# Reshaping a nanobody against a very-short-patch-repair endonuclease

The surface covered in this run was mostly helical, with a few adjoining loop residues, and belonged to a very-short-patch-repair endonuclease from Micrococcaceae. The binder was a 118-residue nanobody.

Target sequence: MVIHALRCLPELEALVMVQSAVSQALLSTEFLRSKLPGNRNGKVRETLLLVLPRADSLLEVLAHTHFTRAGLRVRMHVDVPGVGEVDCLVNECLIVELDGGTHLEGKQVKKDQYRNNAGMRGGLLTLRYYYVDVVHHPERMVAEVLTVLLNREVGRYAPARYAPGWVPPS

Starting nanobody: QVKLEESGGGLVQAGGSLRLSCAASGRSFSRLTFGWFRQTPGKERELVAAISAGFGSTHYADSVKGRFTISRDNAKSTVYLQMNSLKPEDTAVYYCAALDLRRNSFYWGPGTQVTVSS

Predicted starting complex, target first:
């Protein structure tokens, strides 16, 4: 079923199925790659490169995929000194947090509160996105992230302040 | 690495249209993200429009939404800014910018003047 999905379904649908199997430790990317040799499977092997074995949720895989396709440099599950582990670090200067839920013990958190909490954490700009943003409006999410990064390049924001001794990759 | 050259600027009457072009030379055009910025004397450059690699996701400043359209032609290695319903406040030097995030590189063109007369 998983090999068939890689060959026959649209890339994102295939990615969802494969990621689920890898996250459940039913299969490995190495095993799947061994079953897909040759030039005819080149596109399918590219889909396997989008699988994130450490991903905690489908939202992480989808957000990573959308940012990567947009030409953004994305690291997942980054330990930022003074902040802790963040979901995404985009271009080494922008924290992106992903939240799949809207229900906490019978309470609902307003989405405008989460979106209005874009700010600074540990000297880095931070944006937060929810399920609806990642799944239903990925182009809007990408455009907002891109806008922040471009405005940062022209000096619209304070320079990133990294913890002493932490040097982001060049 | 990447060289950018804008063209298509000039003088136009309010309500008119111009199309700016940004020709890129170098490799990896399809992997680059592009933006158009503008600058008036005494002010900082402001982002006008942007277009991503991949999706081609677009962003527009509020002041130009519905009037300006950014597009790219990967086969011609060119980015366009279609500017309609021009206003005197659109008068500025317009700069094309390219962002290569894989190399942490940011490239500017020399700019092209757009002047909108009332």
């Amino acid at each position: 079923m998983v090999i068939h999905a890689l060959r026959c379904l649209p890339e994102l649908e295939a990615l969802v199925m494969v990621q689920s199997a890898v996250s459940q430790a039913l299969l490995s990317t190495e095993f799947l790659r061994s079953k897909l040799p040759g030039n005819r499977n080149g596109k399918v092997r590219e889909t396997l490169l989008l699988v994130l074995p450490r991903a905690d949720s489908l939202l992480e895989v989808l957000a990573h995929t959308h940012f990567t396709r947009a030409g953004l440099r994305v690291r997942m599950h980054v330990d930022v000194p003074g902040v802790g582990e963040v979901d995404c670090l985009v271009n080494e200067c922008l924290i992106v947090e992903l939240d799949g839920g809207t229900h906490l013990e019978g309470k609902q958190v307003k989405k405008d509160q989460y979106r209005n909490n874009a700010g600074m954490r540990g000297g880095l700009l931070t944006l937060r996105y929810y399920y609806v943003d990642v799944v239903h409006h990925p182009e809007r999410m990408v455009a907002e992230v891109l806008t922040v990064l471009l405005n940062r390049e022209v000096g619209r924001y304070a320079p990133a302040r990294y913890a002493p001794g932490w040097v982001p990759p060049s | 690495q990447v060289k950018l050259e804008e063209s298509g600027g000039g003088l136009v009457q309010a309500g008119g249209s111009l199309r700016l072009s940004c020709a890129a030379s170098g490799r990896s055009f399809s992997r680059l993200t592009f933006g158009w910025f503008r600058q008036t004397p005494g002010k900082e450059r402001e982002l006008v429009a942007a277009i991503s690699a991949g999706f081609g996701s677009t962003h527009y400043a509020d002041s130009v939404k519905g009037r300006f359209t950014i597009s790219r032609d990967n086969a011609k290695s060119t980015v366009y800014l279609q500017m309609n319903s021009l206003k005197p406040e659109d008068t500025a030097v317009y700069y094309c910018a390219a962002l290569d995030l894989r190399r942490n590189s940011f490239y500017w063109g020399p700019g092209t003047q757009v002047t909108v007369s009332s």

All structures and effects described here were computed, not measured. Residues are numbered sequentially along each chain, without an antibody numbering scheme. Each trial was made on the baseline, the best design up to that point. The first baseline was the starting nanobody, which could not be placed confidently on the target.

## 1. Ser57Arg

The Ser57Arg variant's predicted affinity was lower than the baseline's. Neither version docked convincingly, so no contact explained the cost of a long, charged side chain at this CDR2 position. The change was dropped.

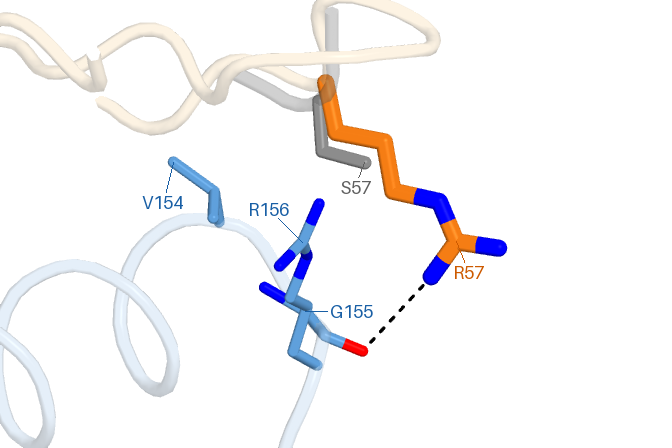
Ser57Arg near target Val154, Gly155 and Arg156, with the old binder laid onto the new pose, the old side chain gray, the new one orange and target residues blue. Dashes in these pictures mark polar contacts in a single prediction; only those that persist from model to model count as bonds in the text.

## 2. Ala53Leu and Leu101Ile

The form carrying Ala53Leu in CDR2 and Leu101Ile in CDR3 was predicted to grip the target less tightly. The pose remained uncertain, and the loss could not be assigned to either change. Neither was kept.

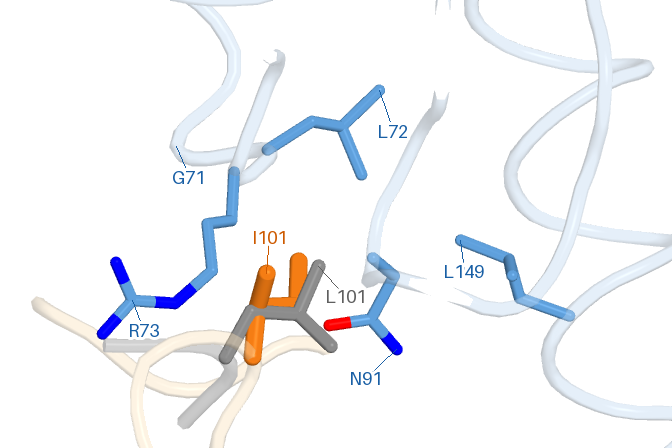
Leu101Ile with target Gly71, Leu72, Arg73, Asn91 and Leu149.

## 3. Ala53Pro and His59Glu

Here Ala53Pro and His59Glu, both in CDR2, lowered computed binding. Proline restricts the backbone and glutamate adds negative charge, but without a reliable pose neither could be blamed. Both were discarded.

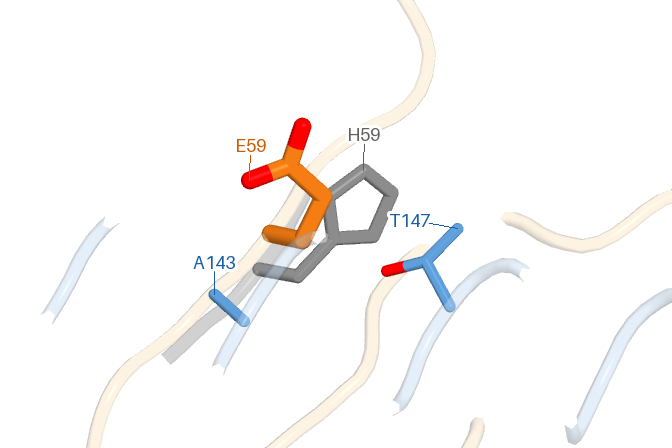
His59Glu with target Ala143 and Thr147.

## 4. Ile51Val

With Ile51Val, predicted binding was comparable to the baseline's. Trimming one carbon from this CDR2 side chain left the placement unresolved, and isoleucine stayed.

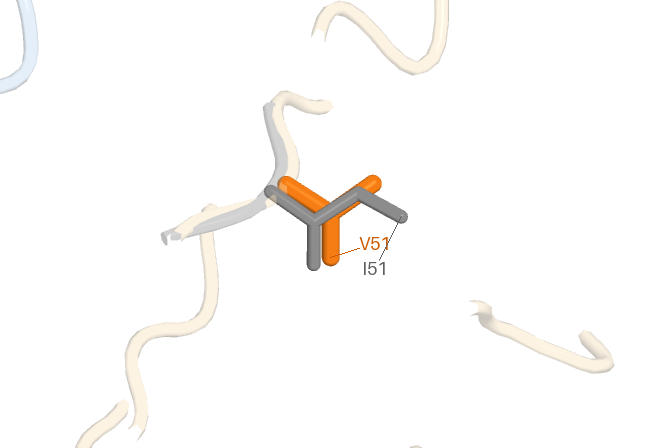
Ile51Val, with no target residue close enough to be drawn.

## 5. Ala53Trp

Ala53Trp rendered the nanobody less potent at binding in the prediction. There were still no trustworthy contacts to compare, though this single change suggested that bulk was unwelcome at position 53. Alanine was retained.

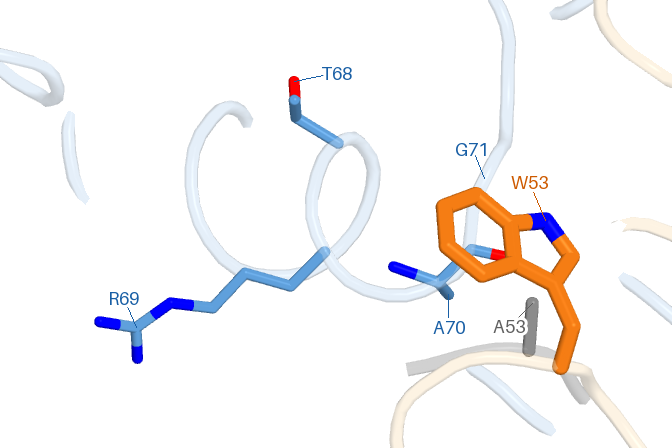
Ala53Trp with target Thr68, Arg69, Ala70 and Gly71.

## 6. Ser57Ala

The Ser57Ala variant's predicted affinity was higher, and a credible pose emerged. Binder Ala57 lay against Glu139 and Val142 on a target helix. A methyl group can fit closely without burying a hydroxyl or a charge, which may explain why it outperformed both serine and arginine. This became the baseline.

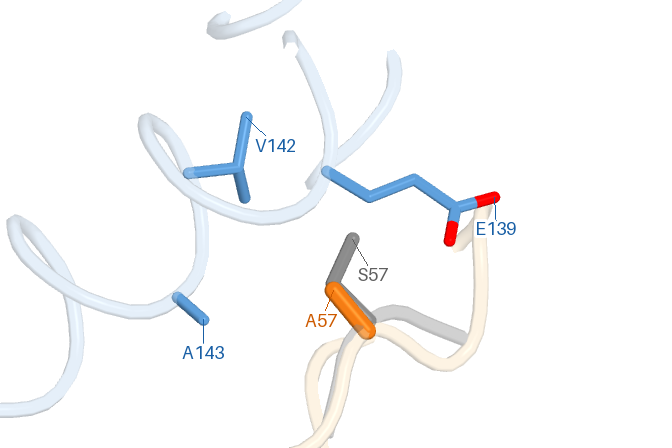
Ser57Ala with target Glu139, Val142 and Ala143.

## 7. Ser52Leu

The Ser52Leu form was predicted to grip far less tightly. Serine at this CDR2 position had rested against target Leu146, whereas with leucine the nanobody no longer settled into a dependable pose. The neighbor was hydrophobic, but there was probably too little room for a larger side chain. Serine stayed.

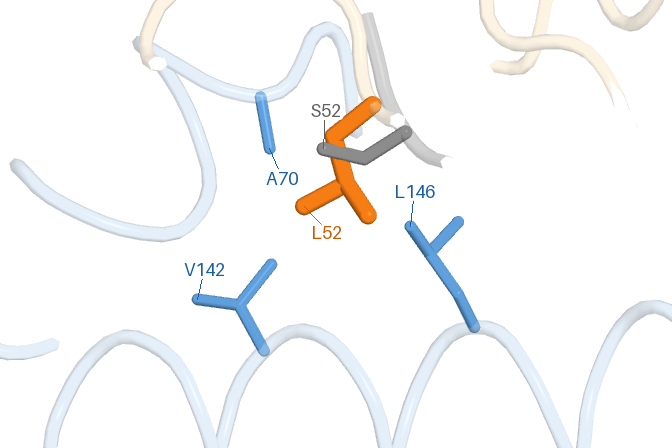
Ser52Leu with target Ala70, Val142 and Leu146.

## 8. Ala53His

Here Ala53His sharply lowered computed binding. Binder Ala53 had nestled against target Ala70, and with histidine the whole placement became uncertain. Like tryptophan, the ring was presumably too large for so close an approach, and it was rejected.

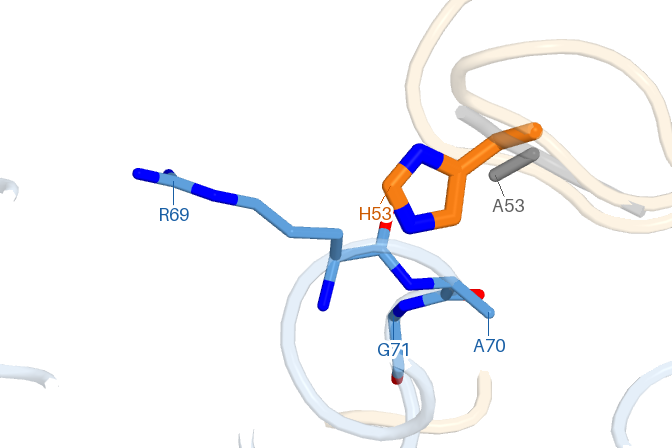
Ala53His with target Arg69, Ala70 and Gly71.

## 9. Thr33Phe

With Thr33Phe in CDR1, predicted binding was much better. Threonine had met only target Leu146, while phenylalanine also reached Gly71 and Leu72, plausibly filling a nonpolar space between helix and loop.

Elsewhere, binder Ala50 picked up target Leu146, Phe55 picked up Arg69 and Leu99 picked up Glu153, although binder Phe106 let go of Leu150. The change joined Ala57 in the baseline.

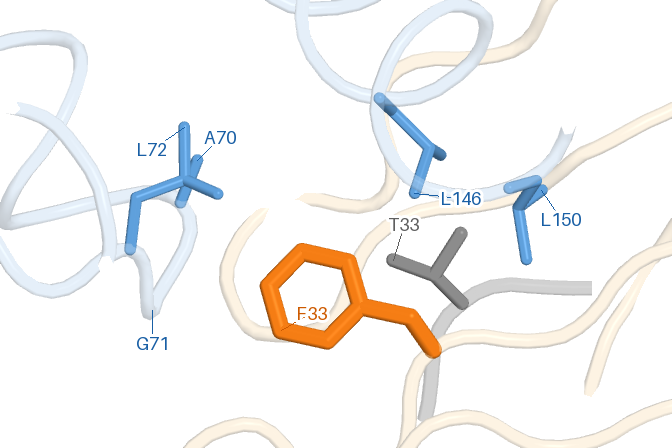
Thr33Phe with target Ala70, Gly71, Leu72, Leu146 and Leu150.

## 10. Gly35Val and Thr58Lys

Gly35Val in CDR1 and Thr58Lys in CDR2 together left the nanobody far less potent at binding in the model. Binder Gly35 had only grazed target Leu150, as Thr58 had Ala143, and the variant had no reliable pose. Either enlargement might have crowded the helix. Neither was carried forward.

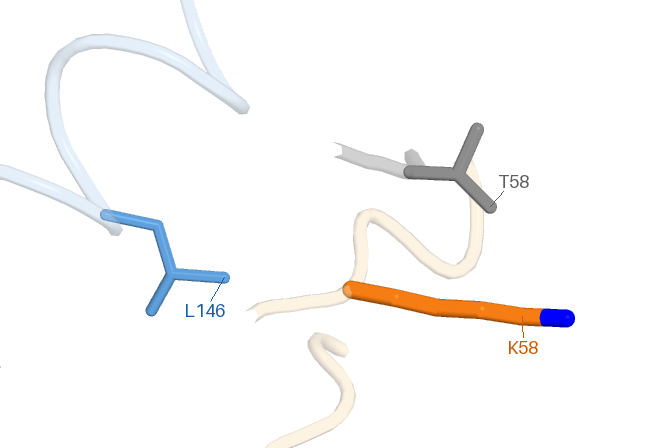
Thr58Lys with target Leu146.

## 11. Phe33Pro and Arg102Tyr

The predicted affinity of the variant with Phe33Pro and Arg102Tyr was much higher. Binder Pro33 kept target Gly71 and Leu146 but gave up Leu72. In CDR3, Arg102 had merely brushed target Arg73 and Pro169, whereas tyrosine packed against Arg73. Replacing a positive charge with an aromatic ring should suit an arginine neighbor.

Binder Ser52 and Ala53 now pressed on target Ala70, and Gly54 gained a backbone-to-backbone hydrogen bond with Arg69. The compact proline may have let CDR2 settle closer. Binder Phe55 and Leu99 lost their contacts with target Arg69 and Glu153, respectively, and the hydrogen bond involving backbone between binder Arg45 and target Arg156 disappeared. Both changes entered the baseline, their separate contributions unknown.

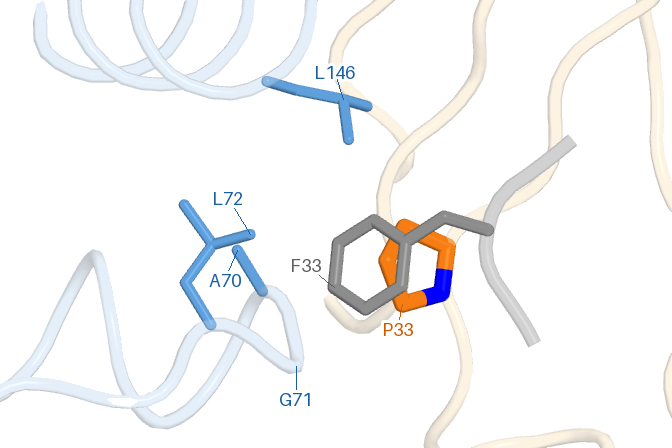
Phe33Pro with target Ala70, Gly71, Leu72 and Leu146.

## 12. Ala53Val and Tyr102Val

The form with Ala53Val and Tyr102Val was predicted to grip less tightly. Binder Val53 preserved alanine's packing and backbone hydrogen bond with target Ala70. Val102, however, had no consistent partner, and a new contact between binder Leu99 and target Leu149 did not compensate. Losing the ring against target Arg73 was a plausible cause, though the two changes were not separated. Both were dropped.

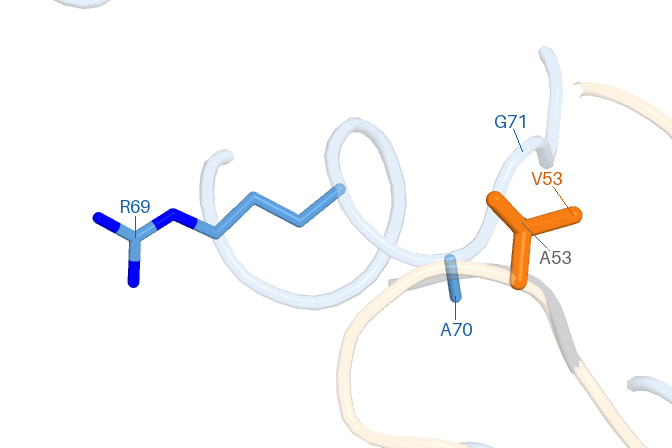
Ala53Val with target Arg69, Ala70 and Gly71.

## 13. Ser105Arg

Here Ser105Arg kept computed binding about steady. This CDR3 serine had no lasting contact with the target, and arginine only skimmed target Ser170, as might be expected at the rim of an interface. The baseline stood.

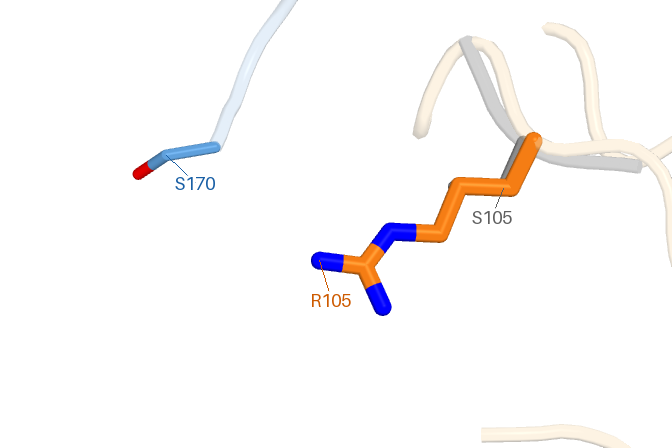
Ser105Arg with target Ser170.

## 14. Ser52Ala

With Ser52Ala, predicted binding was comparable. Alanine sat against target Ala70 as serine had, although binder Ala57 slipped off target Ala143. Taken with the earlier leucine, this suggested that small size mattered more than the hydroxyl. Serine was retained.

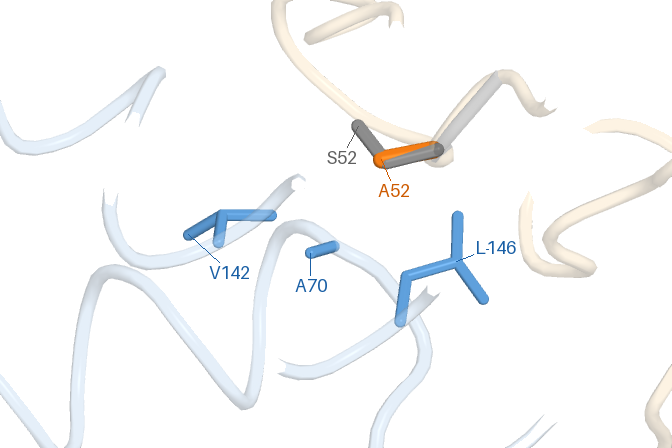
Ser52Ala with target Ala70, Val142 and Leu146.

## 15. Ala53Ile and Phe55Leu

Ala53Ile and Phe55Leu, both in CDR2, made the nanobody less potent at binding in the prediction. Binder Ile53 spread across target Arg69, Ala70 and Gly71 but lacked alanine's backbone hydrogen bond, and binder Ser52 lost touch with Ala70. Leu55 kept target Pro138 and Glu139 but no longer reached Val142. Either a displaced loop or the missing ring could have been responsible. Neither change was kept.

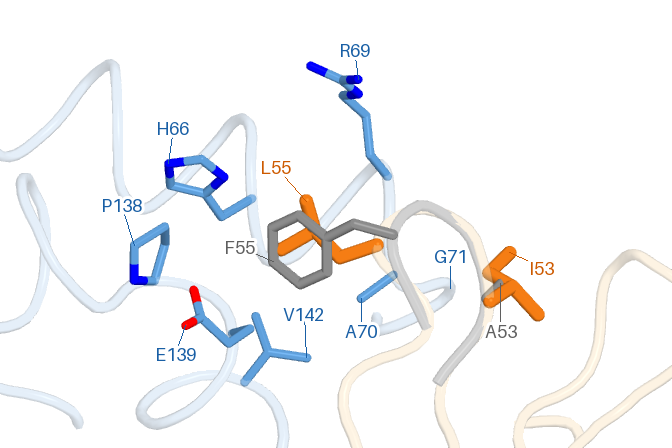
Phe55Leu and Ala53Ile with target His66, Arg69, Ala70, Gly71, Pro138, Glu139 and Val142.

## 16. Gly35Leu

The Gly35Leu variant's predicted affinity was far lower. Leucine made firm contact with target Leu150, which glycine had scarcely reached, but the pose shifted. Binder Pro33, Phe37 and Leu47 lost target Leu146, Leu150 and Thr147, respectively, while binder His59 gained a hydrogen bond to Thr147. The added side chain apparently wedged the nanobody away from the helix, and glycine stayed.

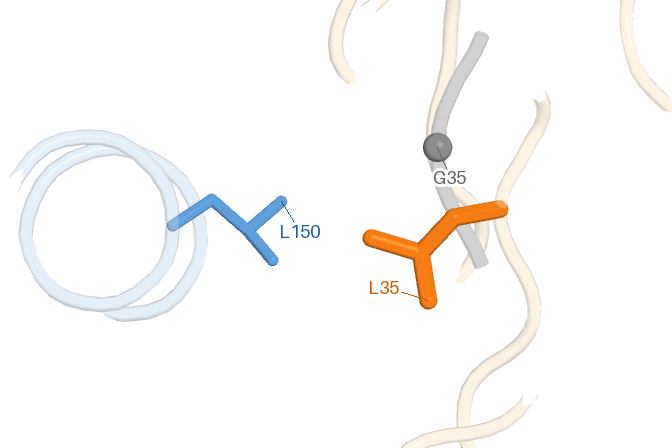
Gly35Leu with target Leu150.

## The resulting design

The best design came from trial 11 and differed from the start by Thr33Pro, Ser57Ala and Arg102Tyr. Its predicted binding was far better, and its interface was modelled with confidence.

Final nanobody: QVKLEESGGGLVQAGGSLRLSCAASGRSFSRLPFGWFRQTPGKERELVAAISAGFGATHYADSVKGRFTISRDNAKSTVYLQMNSLKPEDTAVYYCAALDLYRNSFYWGPGTQVTVSS

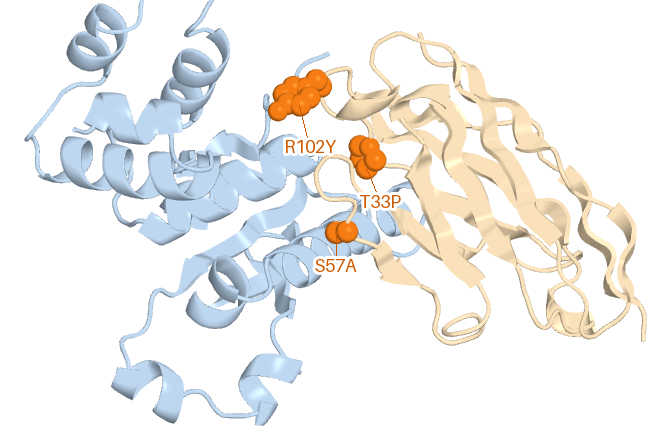
The final complex, with the target pale blue, the binder pale orange and side chains that differ from the start as orange spheres.

## What this target wants from a binder

The predictions favored a close, largely nonpolar fit along the target helix from Pro138 to Val154. Binder Phe55 and Ala57 covered the end around Glu139 and Val142, Pro33 and Ala50 met Leu146, and His59 lay on Thr147. Binder Leu99 and Phe106, with framework Phe37, Leu47 and Trp108, covered the stretch around Leu150 and Val154. Most of these contacts were never tested individually.

At target Arg69 and Ala70, the models favored small CDR2 residues: serine or alanine at 52, and Ala53 and Gly54 making backbone hydrogen bonds. Along the adjoining target loop, binder Leu101 met Leu72 and Tyr102 met Arg73. A nonpolar ring suited position 33, with proline and Tyr102 the best pairing tried.

The predictions argued against bulk at binder positions 35, 52 and 53, and against arginine at 57. A new local contact was a poor trade when it disturbed the broader fit.